Target, a CHAT domain-containing protein from Gammaproteobacteria (possibly a single domain of it): MDLLFVSANSRKEYIDVEREHRILQTLLDSGQHSLQALPAAEVSDLREALRINQTRRSFDALHFCGHASEEHGLHLRGRGQRTDYLKSGTLRGWLKNAGLGLVVLNACQSLSVAKSIASVVPVVIGTTREVRDIAARQFTRDFYTGLTSGLPVTSAFSGALDKQRPSSTPAYVLLQKSPER

Starting binder, a 71-residue minibinder: RDFAEDLKSYSFIIEFDDKNADNLDEALELLVKIKEELEKGDSEDSRKRIEELIKRLEEFAKRGFRVEFVN

Computed backbone of the complex, before any changes:
């Protein structure tokens, strides 16, 4: 698995994106997997990475760690300490031919973005409500442990959630697009 | 058994195809409504609304959607 990790933090609501990055680096630090990172990602960084991947195919999965909202889509870095927004429709357009089999939106209330991109990405994971920082990192650890162990994506998803039971588990949703035939 | 508490922990796997993509919005709306009713507490009225929403979601499953609840 070749993963692009995209992170963008906020002054107002801190997320420990560096700990999530370190978890992924540890799990993907083998000759059979790779990790690329876009820390403090700006809209242009993500656009260019997806554009290049349409031909280069250097990653087949994307993991976003940051903030999202129904109104604004993904919250990315702007100039200085400002936030720039990436609308879900724009992101969908960039993903259409980018060659990704999996997108994980590890961000609170990311369902609207997940739904929007599910038409062009075979597997999308998002959340239906607020996600605690610790629970989100534990999901990341257990999910990618399952994937890198060779589990199918739905088995890795179910296994990660079973380990986080019960009331502290965020409401994750996996959207899987079936092949047409 | 604490039915309302079990439903609060639900996560979902939804499988859909291109012909059913428009129905994805309705299925997700039902799931969100179920979560919202669960957060209102454990009243008899909320249980009845949740049961009705689950029945509607099961009808989607019969139309070629696959929805799995993950405890």
């Amino acid at each position: 698995m070749d993963l692009l990790f995209v992170s963008a933090n906020s002054r107002k609501e801190y997320i420990d994106v560096e700990r999530e990055h370190r978890i992924l680096q540890t799990l993907l630090d083998s000759g059979q997997h790779s990790l690329q990172a876009l820390p403090a990602a700006e809209v242009s960084d993500l656009r260019e990475a997806l554009r290049i991947n349409q031909t280069r195919r250097s990653f087949d999965a994307l993991h976003f760690c940051g903030h999202a909202s129904e109104e604004h889509g993904l919250h990315l870095r702007g100039r200085g300490q400002r936030t720039d927004y990436l609308k879900s429709g724009t992101l969908r357009g960039w993903l259409k031919n980018a060659g990704l089999g999996l997108v994980v939106l590890n961000a609170c209330q990311s369902l609207s973005v997940a739904k929007s991109i599910a038409s062009v990405v075979p597997v999308v994971i998002g959340t239906t409500r607020e996600v605690r920082d610790i629970a989100a990192r534990q999901f990341t650890r257990d999910f990618y442990t399952g994937l890198t162990s060779g589990l199918p994506v739905t088995s890795a998803f179910s296994g990660a959630l079973d380990k986080q039971r019960p009331s502290s588990t965020p409401a994750y949703v996996l959207l899987q697009k079936s092949p047409e035939r | 058994r604490d039915f309302a508490e079990d439903l609060k922990s639900y996560s979902f796997i939804i499988e859909f195809d291109d012909k059913n993509a428009d129905n994805l919005d309705e299925a997700l709306e039902l799931l969100v409504k179920i979560k919202e009713e669960l957060e209102k507490g454990d009243s008899e009225d909320s249980r009845k609304r949740i049961e009705e929403l689950i029945k509607r979601l099961e009808e989607f499953a019969k139309r070629g959607f696959r929805v799995e609840f993950v405890n």

The site is an exposed strand of the target, running from Tyr172 to Lys177, and the surfaces beside it. The binder's first strand pairs with it through backbone hydrogen bonds from Phe12, Ile14 and Phe16. On one side, binder Ile13 and Val70 meet a target helix bearing Thr154, Phe157 and Leu161. On the other, the binder's second helix passes target Leu111, Lys115 and Arg129.

Nothing here was measured: the structures and all changes in binding are model predictions. Mutations are always in the binder, and residues numbered above 100 always belong to the target. Each trial is compared with the parent sequence, the best design up to that point.

The first trial is Ile13→Phe/Phe16→Met/Val32→Ile. Ile13 rests on Thr154, Phe157 and Leu174, Phe16 lies against Ala118 and the end of the target strand, and Val32 grazes Leu111. The variant scores below the parent and cannot be placed reliably. All three replacements are hydrophobic, so shape may matter as well as greasiness.

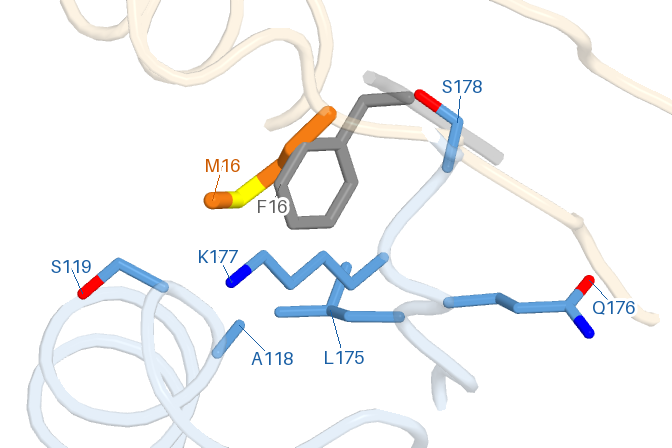
Phe16→Met near target Ala118 and Leu175, with the old side chain gray, the new one orange and target residues blue. The close-ups each come from a single predicted structure, whose polar contacts are dashed; the text follows the consensus of the predictions, so the two can differ.

Next comes Glu5→Asp/Glu15→Ile/Asp17→Ala. Glu5 has no lasting contact, Glu15 hydrogen-bonds to Ser178, and Asp17 brushes the same serine. Predicted affinity falls, and the binding mode becomes uncertain. Isoleucine cannot replace the side-chain hydrogen bond, which is one possible cause.

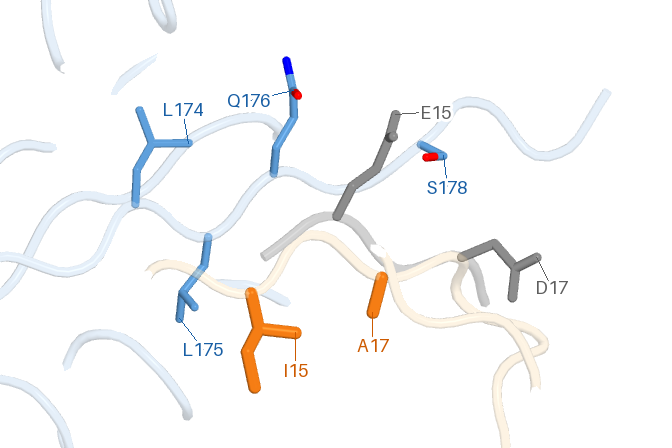
Glu15→Ile/Asp17→Ala, overlaid on the parent's pose, near target Gln176 and Ser178.

Trial 3 is Glu5→Ile/Phe12→Leu/Arg66→Ala. Only Phe12 engages the target, pairing with Tyr172 and Leu174 and resting on Val173. The calculation disfavors the set and finds no dependable arrangement. Leucine may fill the space less well than a ring.

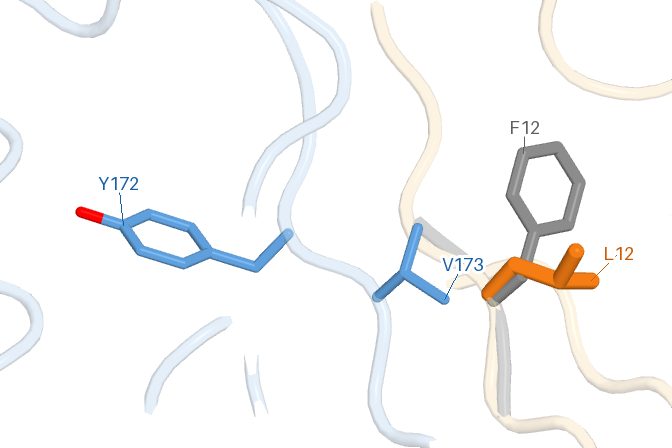
Phe12→Leu beside target Tyr172 and Val173.

Trial 4 makes one mutation, Tyr10→Lys, at a loop residue that skims Ala171. The modelled interaction gets stronger, and Lys10 is carried forward. It leans on Thr169, while binder Asn71 gains a hydrogen bond to the Leu161 backbone. Since the lysine also sits near the like charge of Arg129, the contacts explain the gain only partly.

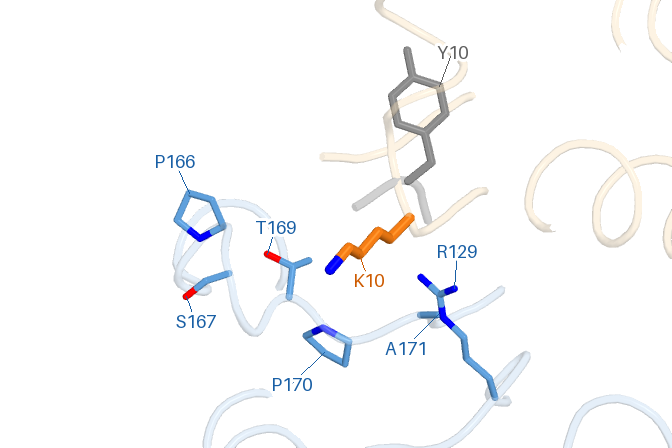
Tyr10→Lys near target Arg129 and Thr169.

Trial 5 combines Phe12→Tyr/Phe16→Gln/Asp18→Gln. Both rings lie against the target strand, and Asp18 forms a salt bridge with Lys177. The variant scores far below the parent, without a trustworthy pose. Making two packing residues more polar while removing a charge pair probably costs too much.

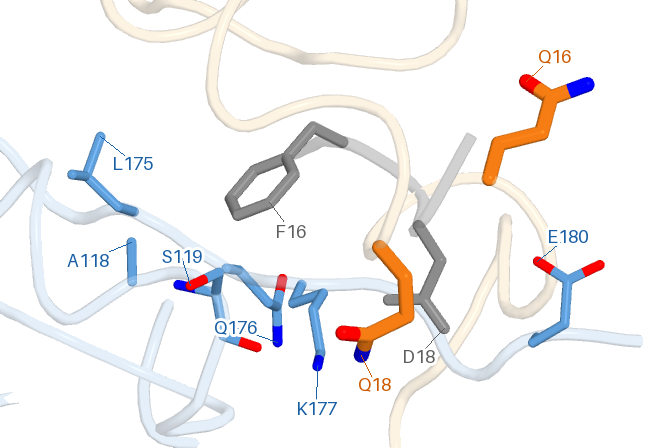
Phe16→Gln/Asp18→Gln, overlaid on the parent's pose, near target Ala118, Leu175 and Lys177.

In trial 6, Lys35→Gln/Leu38→Thr alters two helix residues that have no steady contact in the parent. Predicted affinity rises, and both are kept. Gln35 hydrogen-bonds to Thr128, while Thr38 stays out of contact. A neutral amide plausibly suits the neighborhood of Arg129 better than lysine, though the two mutations were not tested apart.

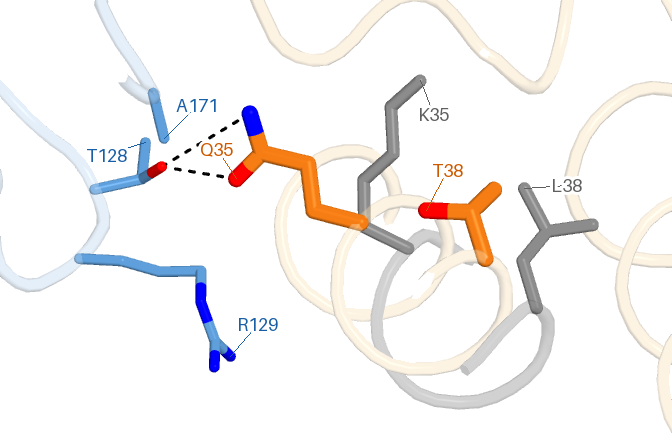
Lys35→Gln/Leu38→Thr with target Thr128 and Arg129.

Trial 7 is Ser11→Asn/Ile14→Val/Asp17→Ser. Ser11 bonds to the backbone of Pro170 and Tyr172, Ile14 covers Leu175, and Asp17 lightly meets Ser178. The calculation favors this set, which becomes the parent. Asn11 bonds to the backbone of Ala171 and Tyr172 and adds packing on Pro170, Val14 preserves the isoleucine's contacts, and binder Gln35 now reaches Arg129. A closer fit at this end of the strand may be responsible.

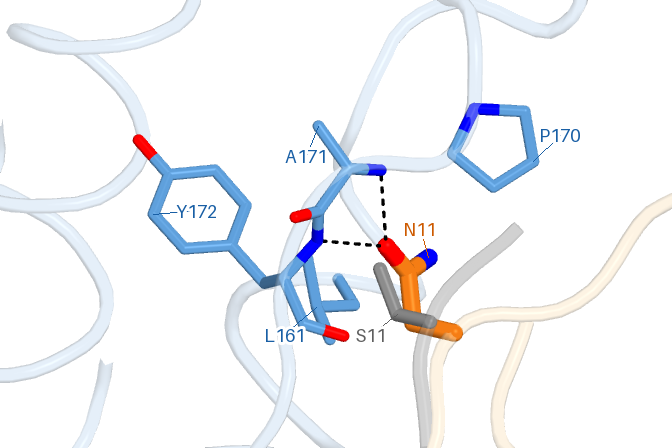
Ser11→Asn among target Leu161, Pro170, Ala171 and Tyr172.

Trial 8 introduces Ser17→Lys/Lys19→Leu/Asp25→Val. The first two only brush Ser178 and Arg181, whereas Asp25 forms a salt bridge with Lys115. The modelled interaction gets much weaker, and no reliable complex emerges. Valine cannot pair with the lysine and is a poor helix former, but the three effects cannot be separated.

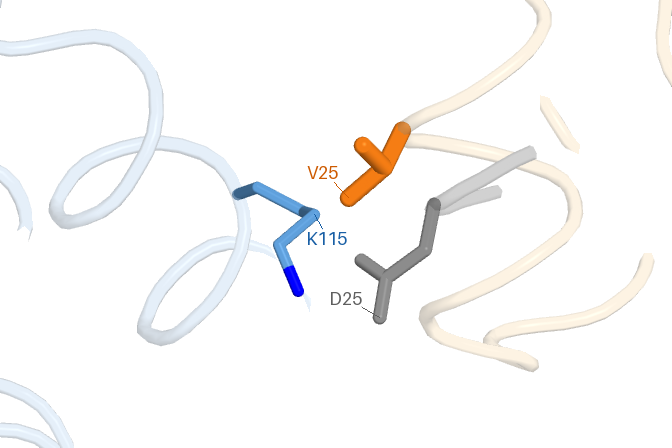
Asp25→Val opposite target Lys115.

Trial 9 is Phe16→Asp/Leu28→Phe/Glu29→Leu. Phe16 and Leu28 both touch Leu175, Leu28 also meets Leu111 and Lys115, and Glu29 is free. The set is predicted to be very harmful, leaving the binder's position unresolved. Putting a carboxylate against Ala118 and Leu175 is a likely penalty, because it must shed water with little in return.

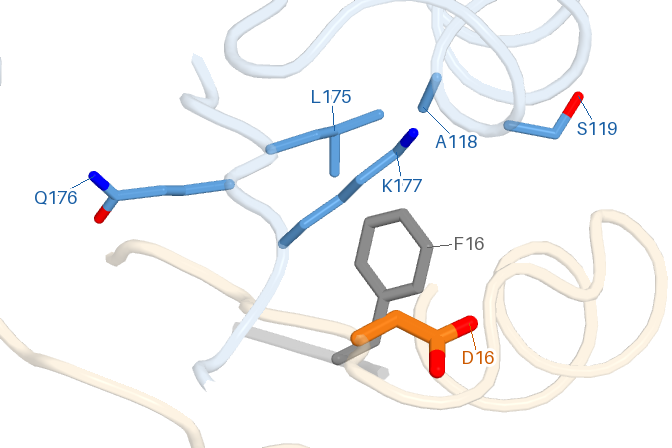
Phe16→Asp near target Ala118 and Leu175.

Trial 10 brings Glu15→Thr/Ala21→Leu/Asp25→Lys. Glu15 now only grazes Gln176 and Ser178, Ala21 makes no contact, and Asp25 pairs with Lys115. The variant scores above the parent and replaces it. Thr15, a good strand former, hydrogen-bonds to Gln176, and Leu21 reaches Ser119. Lys25 loses the salt bridge, but binder Glu29 takes over the pairing with Lys115, which may explain why the charge reversal is tolerated.

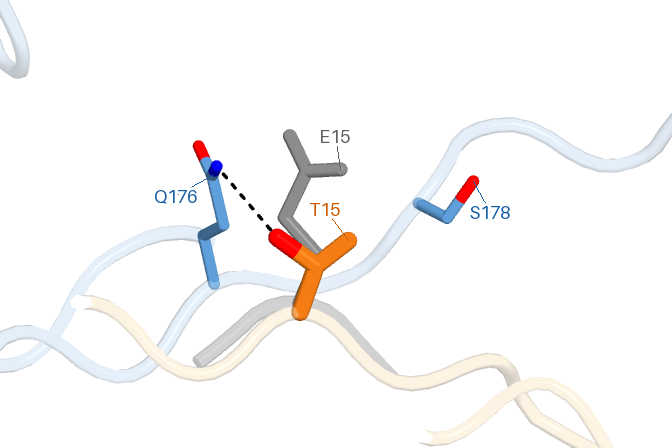
Glu15→Thr beside target Gln176 and Ser178.

Trial 11 is Phe12→Asn/Arg66→Gln/Val70→Tyr. Phe12 packs against Thr128 and Val173, Arg66 is free, and Val70 rests on Phe157 and Ser158. Predicted affinity falls sharply, and the binder shifts. Asn12 bonds to the target backbone but loses the main-chain pairing with Tyr172, and Tyr70 loses the valine's contacts. Both changes could loosen the fit.

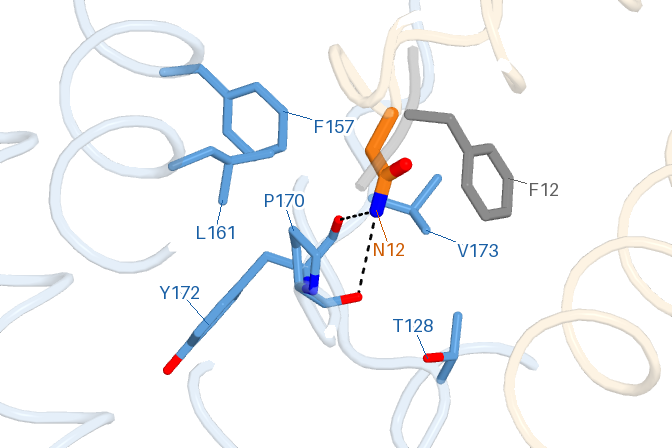
Phe12→Asn near target Pro170, Tyr172 and Val173.

In trial 12 the mutations are Lys10→Leu/Ile13→Phe/Asp18→Phe. Lys10 skims Pro170, Ile13 sits on its patch around Phe157, and Asp18 pairs with Lys177. The calculation strongly disfavors the variant and cannot dock it convincingly. Phe13 has now appeared in two losing sets, suggesting that a ring is too bulky there, although the lost salt bridge may also count.

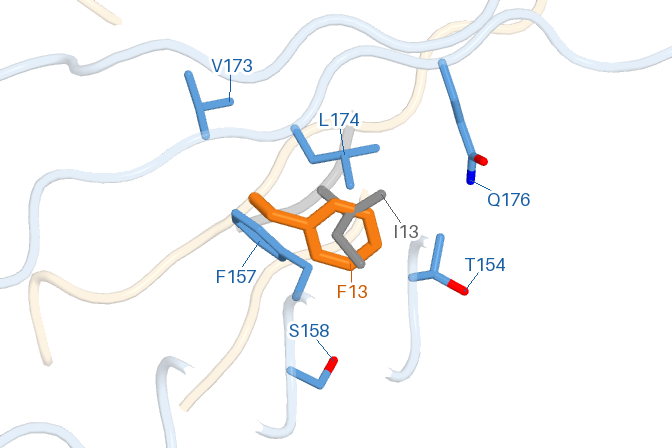
Ile13→Phe, overlaid on the parent's pose, near target Thr154, Phe157 and Leu174.

Trial 13 is Phe12→Pro/Phe16→Tyr/Glu39→Ala. The two rings belong to the paired strand, and Glu39 forms a salt bridge with Arg129. The modelled interaction gets weaker. Tyr16 keeps the ring's packing and adds a hydrogen bond to the Ala118 backbone. However, Pro12, which has no backbone NH, loses its pairing with Tyr172, and Ala39 loses Arg129. Those losses probably dominate.

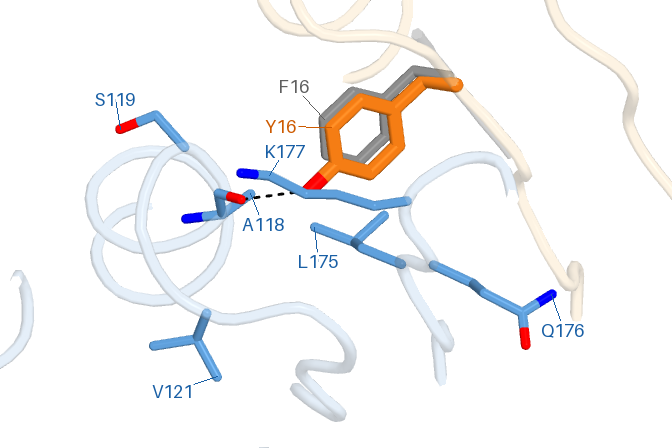
Phe16→Tyr near target Ala118 and Leu175.

Trial 14 pairs Leu7→Glu/Glu39→Leu, at residues that respectively graze Arg129 and form a salt bridge with it. The change is predicted to be harmless, but brings no clear gain, so the parent stays. Glu7 makes no contact, while Leu39 lies against Arg129, Thr169 and Pro170. Packing can apparently stand in for the charge pair.

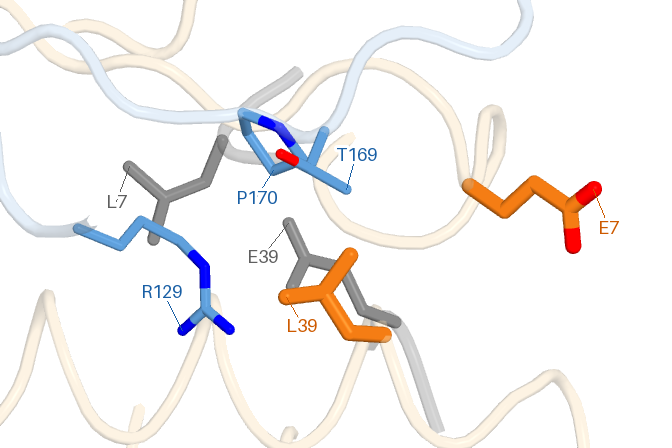
Leu7→Glu/Glu39→Leu, with the parent overlaid on the new pose, near target Arg129, Thr169 and Pro170.

Trial 15 is Thr15→Lys/Gln35→Glu, replacing the hydrogen-bond partners of Gln176 and Thr128. Predicted affinity drops steeply, with no settled pose. Glutamate might seem a natural match for Arg129, but it cannot donate a hydrogen bond as glutamine can. Losing Thr15 may equally be the cause.

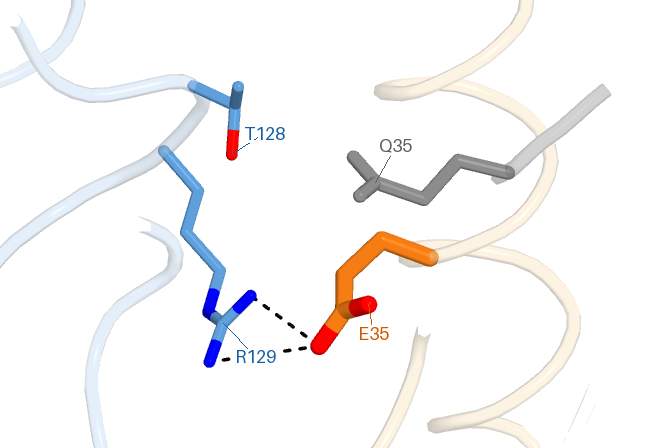
Gln35→Glu near target Thr128 and Arg129.

Trial 16 is Ser9→Gln/Gln35→Thr/Glu39→Lys. Ser9 brushes Pro170, Gln35 bonds to Thr128, and Glu39 pairs with Arg129. The variant scores far below the parent. Thr35 and Lys39 both touch Arg129, but the hydrogen bond and salt bridge are gone. Threonine is probably too short, and lysine brings a repelling charge.

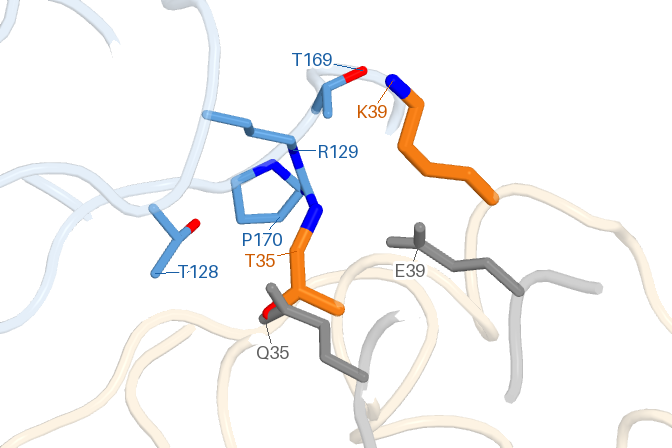
Gln35→Thr/Glu39→Lys near target Thr128 and Arg129.

Trial 17 is Ala4→Met/Ser9→Gly/Lys25→Asp. Ala4 is out of contact, while Ser9 and Lys25 only skim Pro170 and Lys115. The set is predicted to be helpful and is carried forward. Asp25 restores the original salt bridge with Lys115, and binder Gln35 gains a bond to the Pro170 backbone. Met4 and Gly9 add no contacts, so the recovered charge pair is the simplest explanation, though it is not isolated.

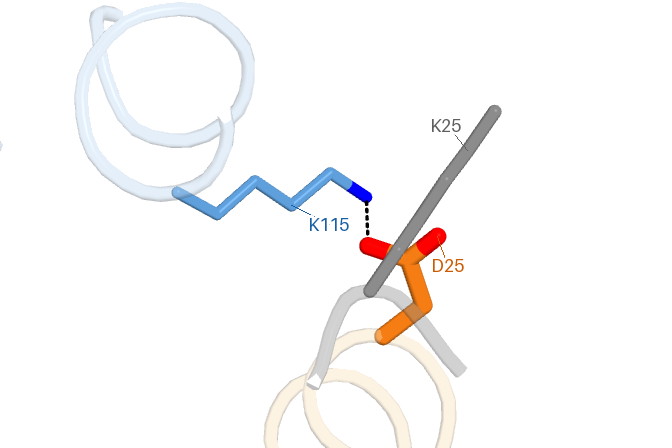
Lys25→Asp opposite target Lys115.

Trial 18 is Ile13→Arg/Leu28→Tyr/Glu39→Asp. Ile13 covers Thr154, Phe157 and Leu174, Leu28 meets Lys115 and Leu175, and Glu39 pairs with Arg129. The modelled interaction gets far weaker. Asp39 keeps the salt bridge and adds a bond to Thr169, but Arg13 loses Phe157, and Tyr28 trades Leu175 for Leu111. The disturbed hydrophobic packing is the likelier cause.

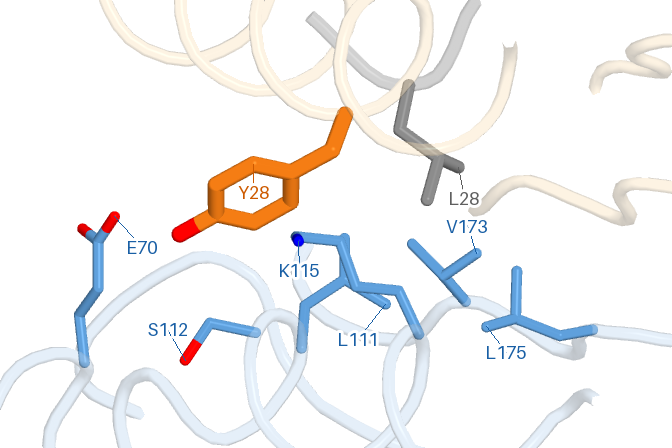
Leu28→Tyr among target Leu111, Lys115 and Leu175.

The best design is the one from trial 17. It scores far above the starting binder, and its interface is predicted with confidence.

Final binder: RDFMEDLKGKNFIVTFSDKNLDNLDEALELLVKIQEETEKGDSEDSRKRIEELIKRLEEFAKRGFRVEFVN

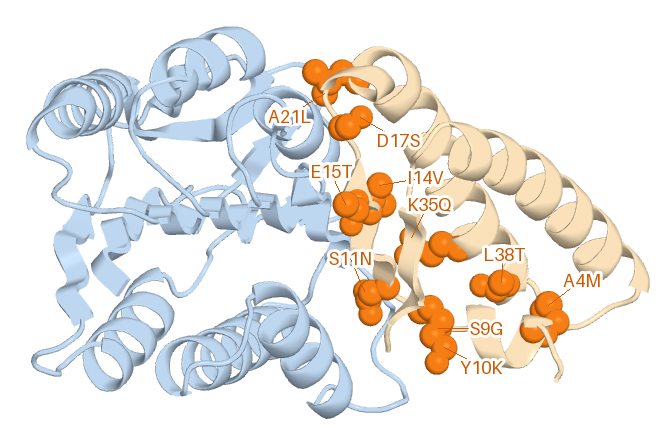
The final complex, with the target pale blue, the binder pale orange and side chains that differ from the start as orange spheres.

The predictions favor a binder that extends the target's sheet, with unbroken backbone pairing from binder positions 12, 14 and 16. Along that strand they favor phenylalanine at 12 and 16, isoleucine at 13 against Phe157 and Leu174, and valine or isoleucine at 14 over Leu175. Small polar residues, Asn11 and Thr15, supply further hydrogen bonds. Binder Leu21, Leu28 and Val70 provide aliphatic packing on the flanks.

Around this core, the calculation favors acidic partners for the target's positive charges: Asp18 for Lys177, Asp25 for Lys115 and Glu39 for Arg129. The last two allow alternatives, with Glu29 or Leu39 taking over the contact. Position 35 does best as glutamine, which reaches both Thr128 and Arg129.

Most mutations were tested in groups, so the cautions are inferences. The predictions argue against proline in the paired strand, small polar or charged residues in place of its phenylalanines, arginine at 13, aromatic rings at 13, 28 or 70, and lysine at 39.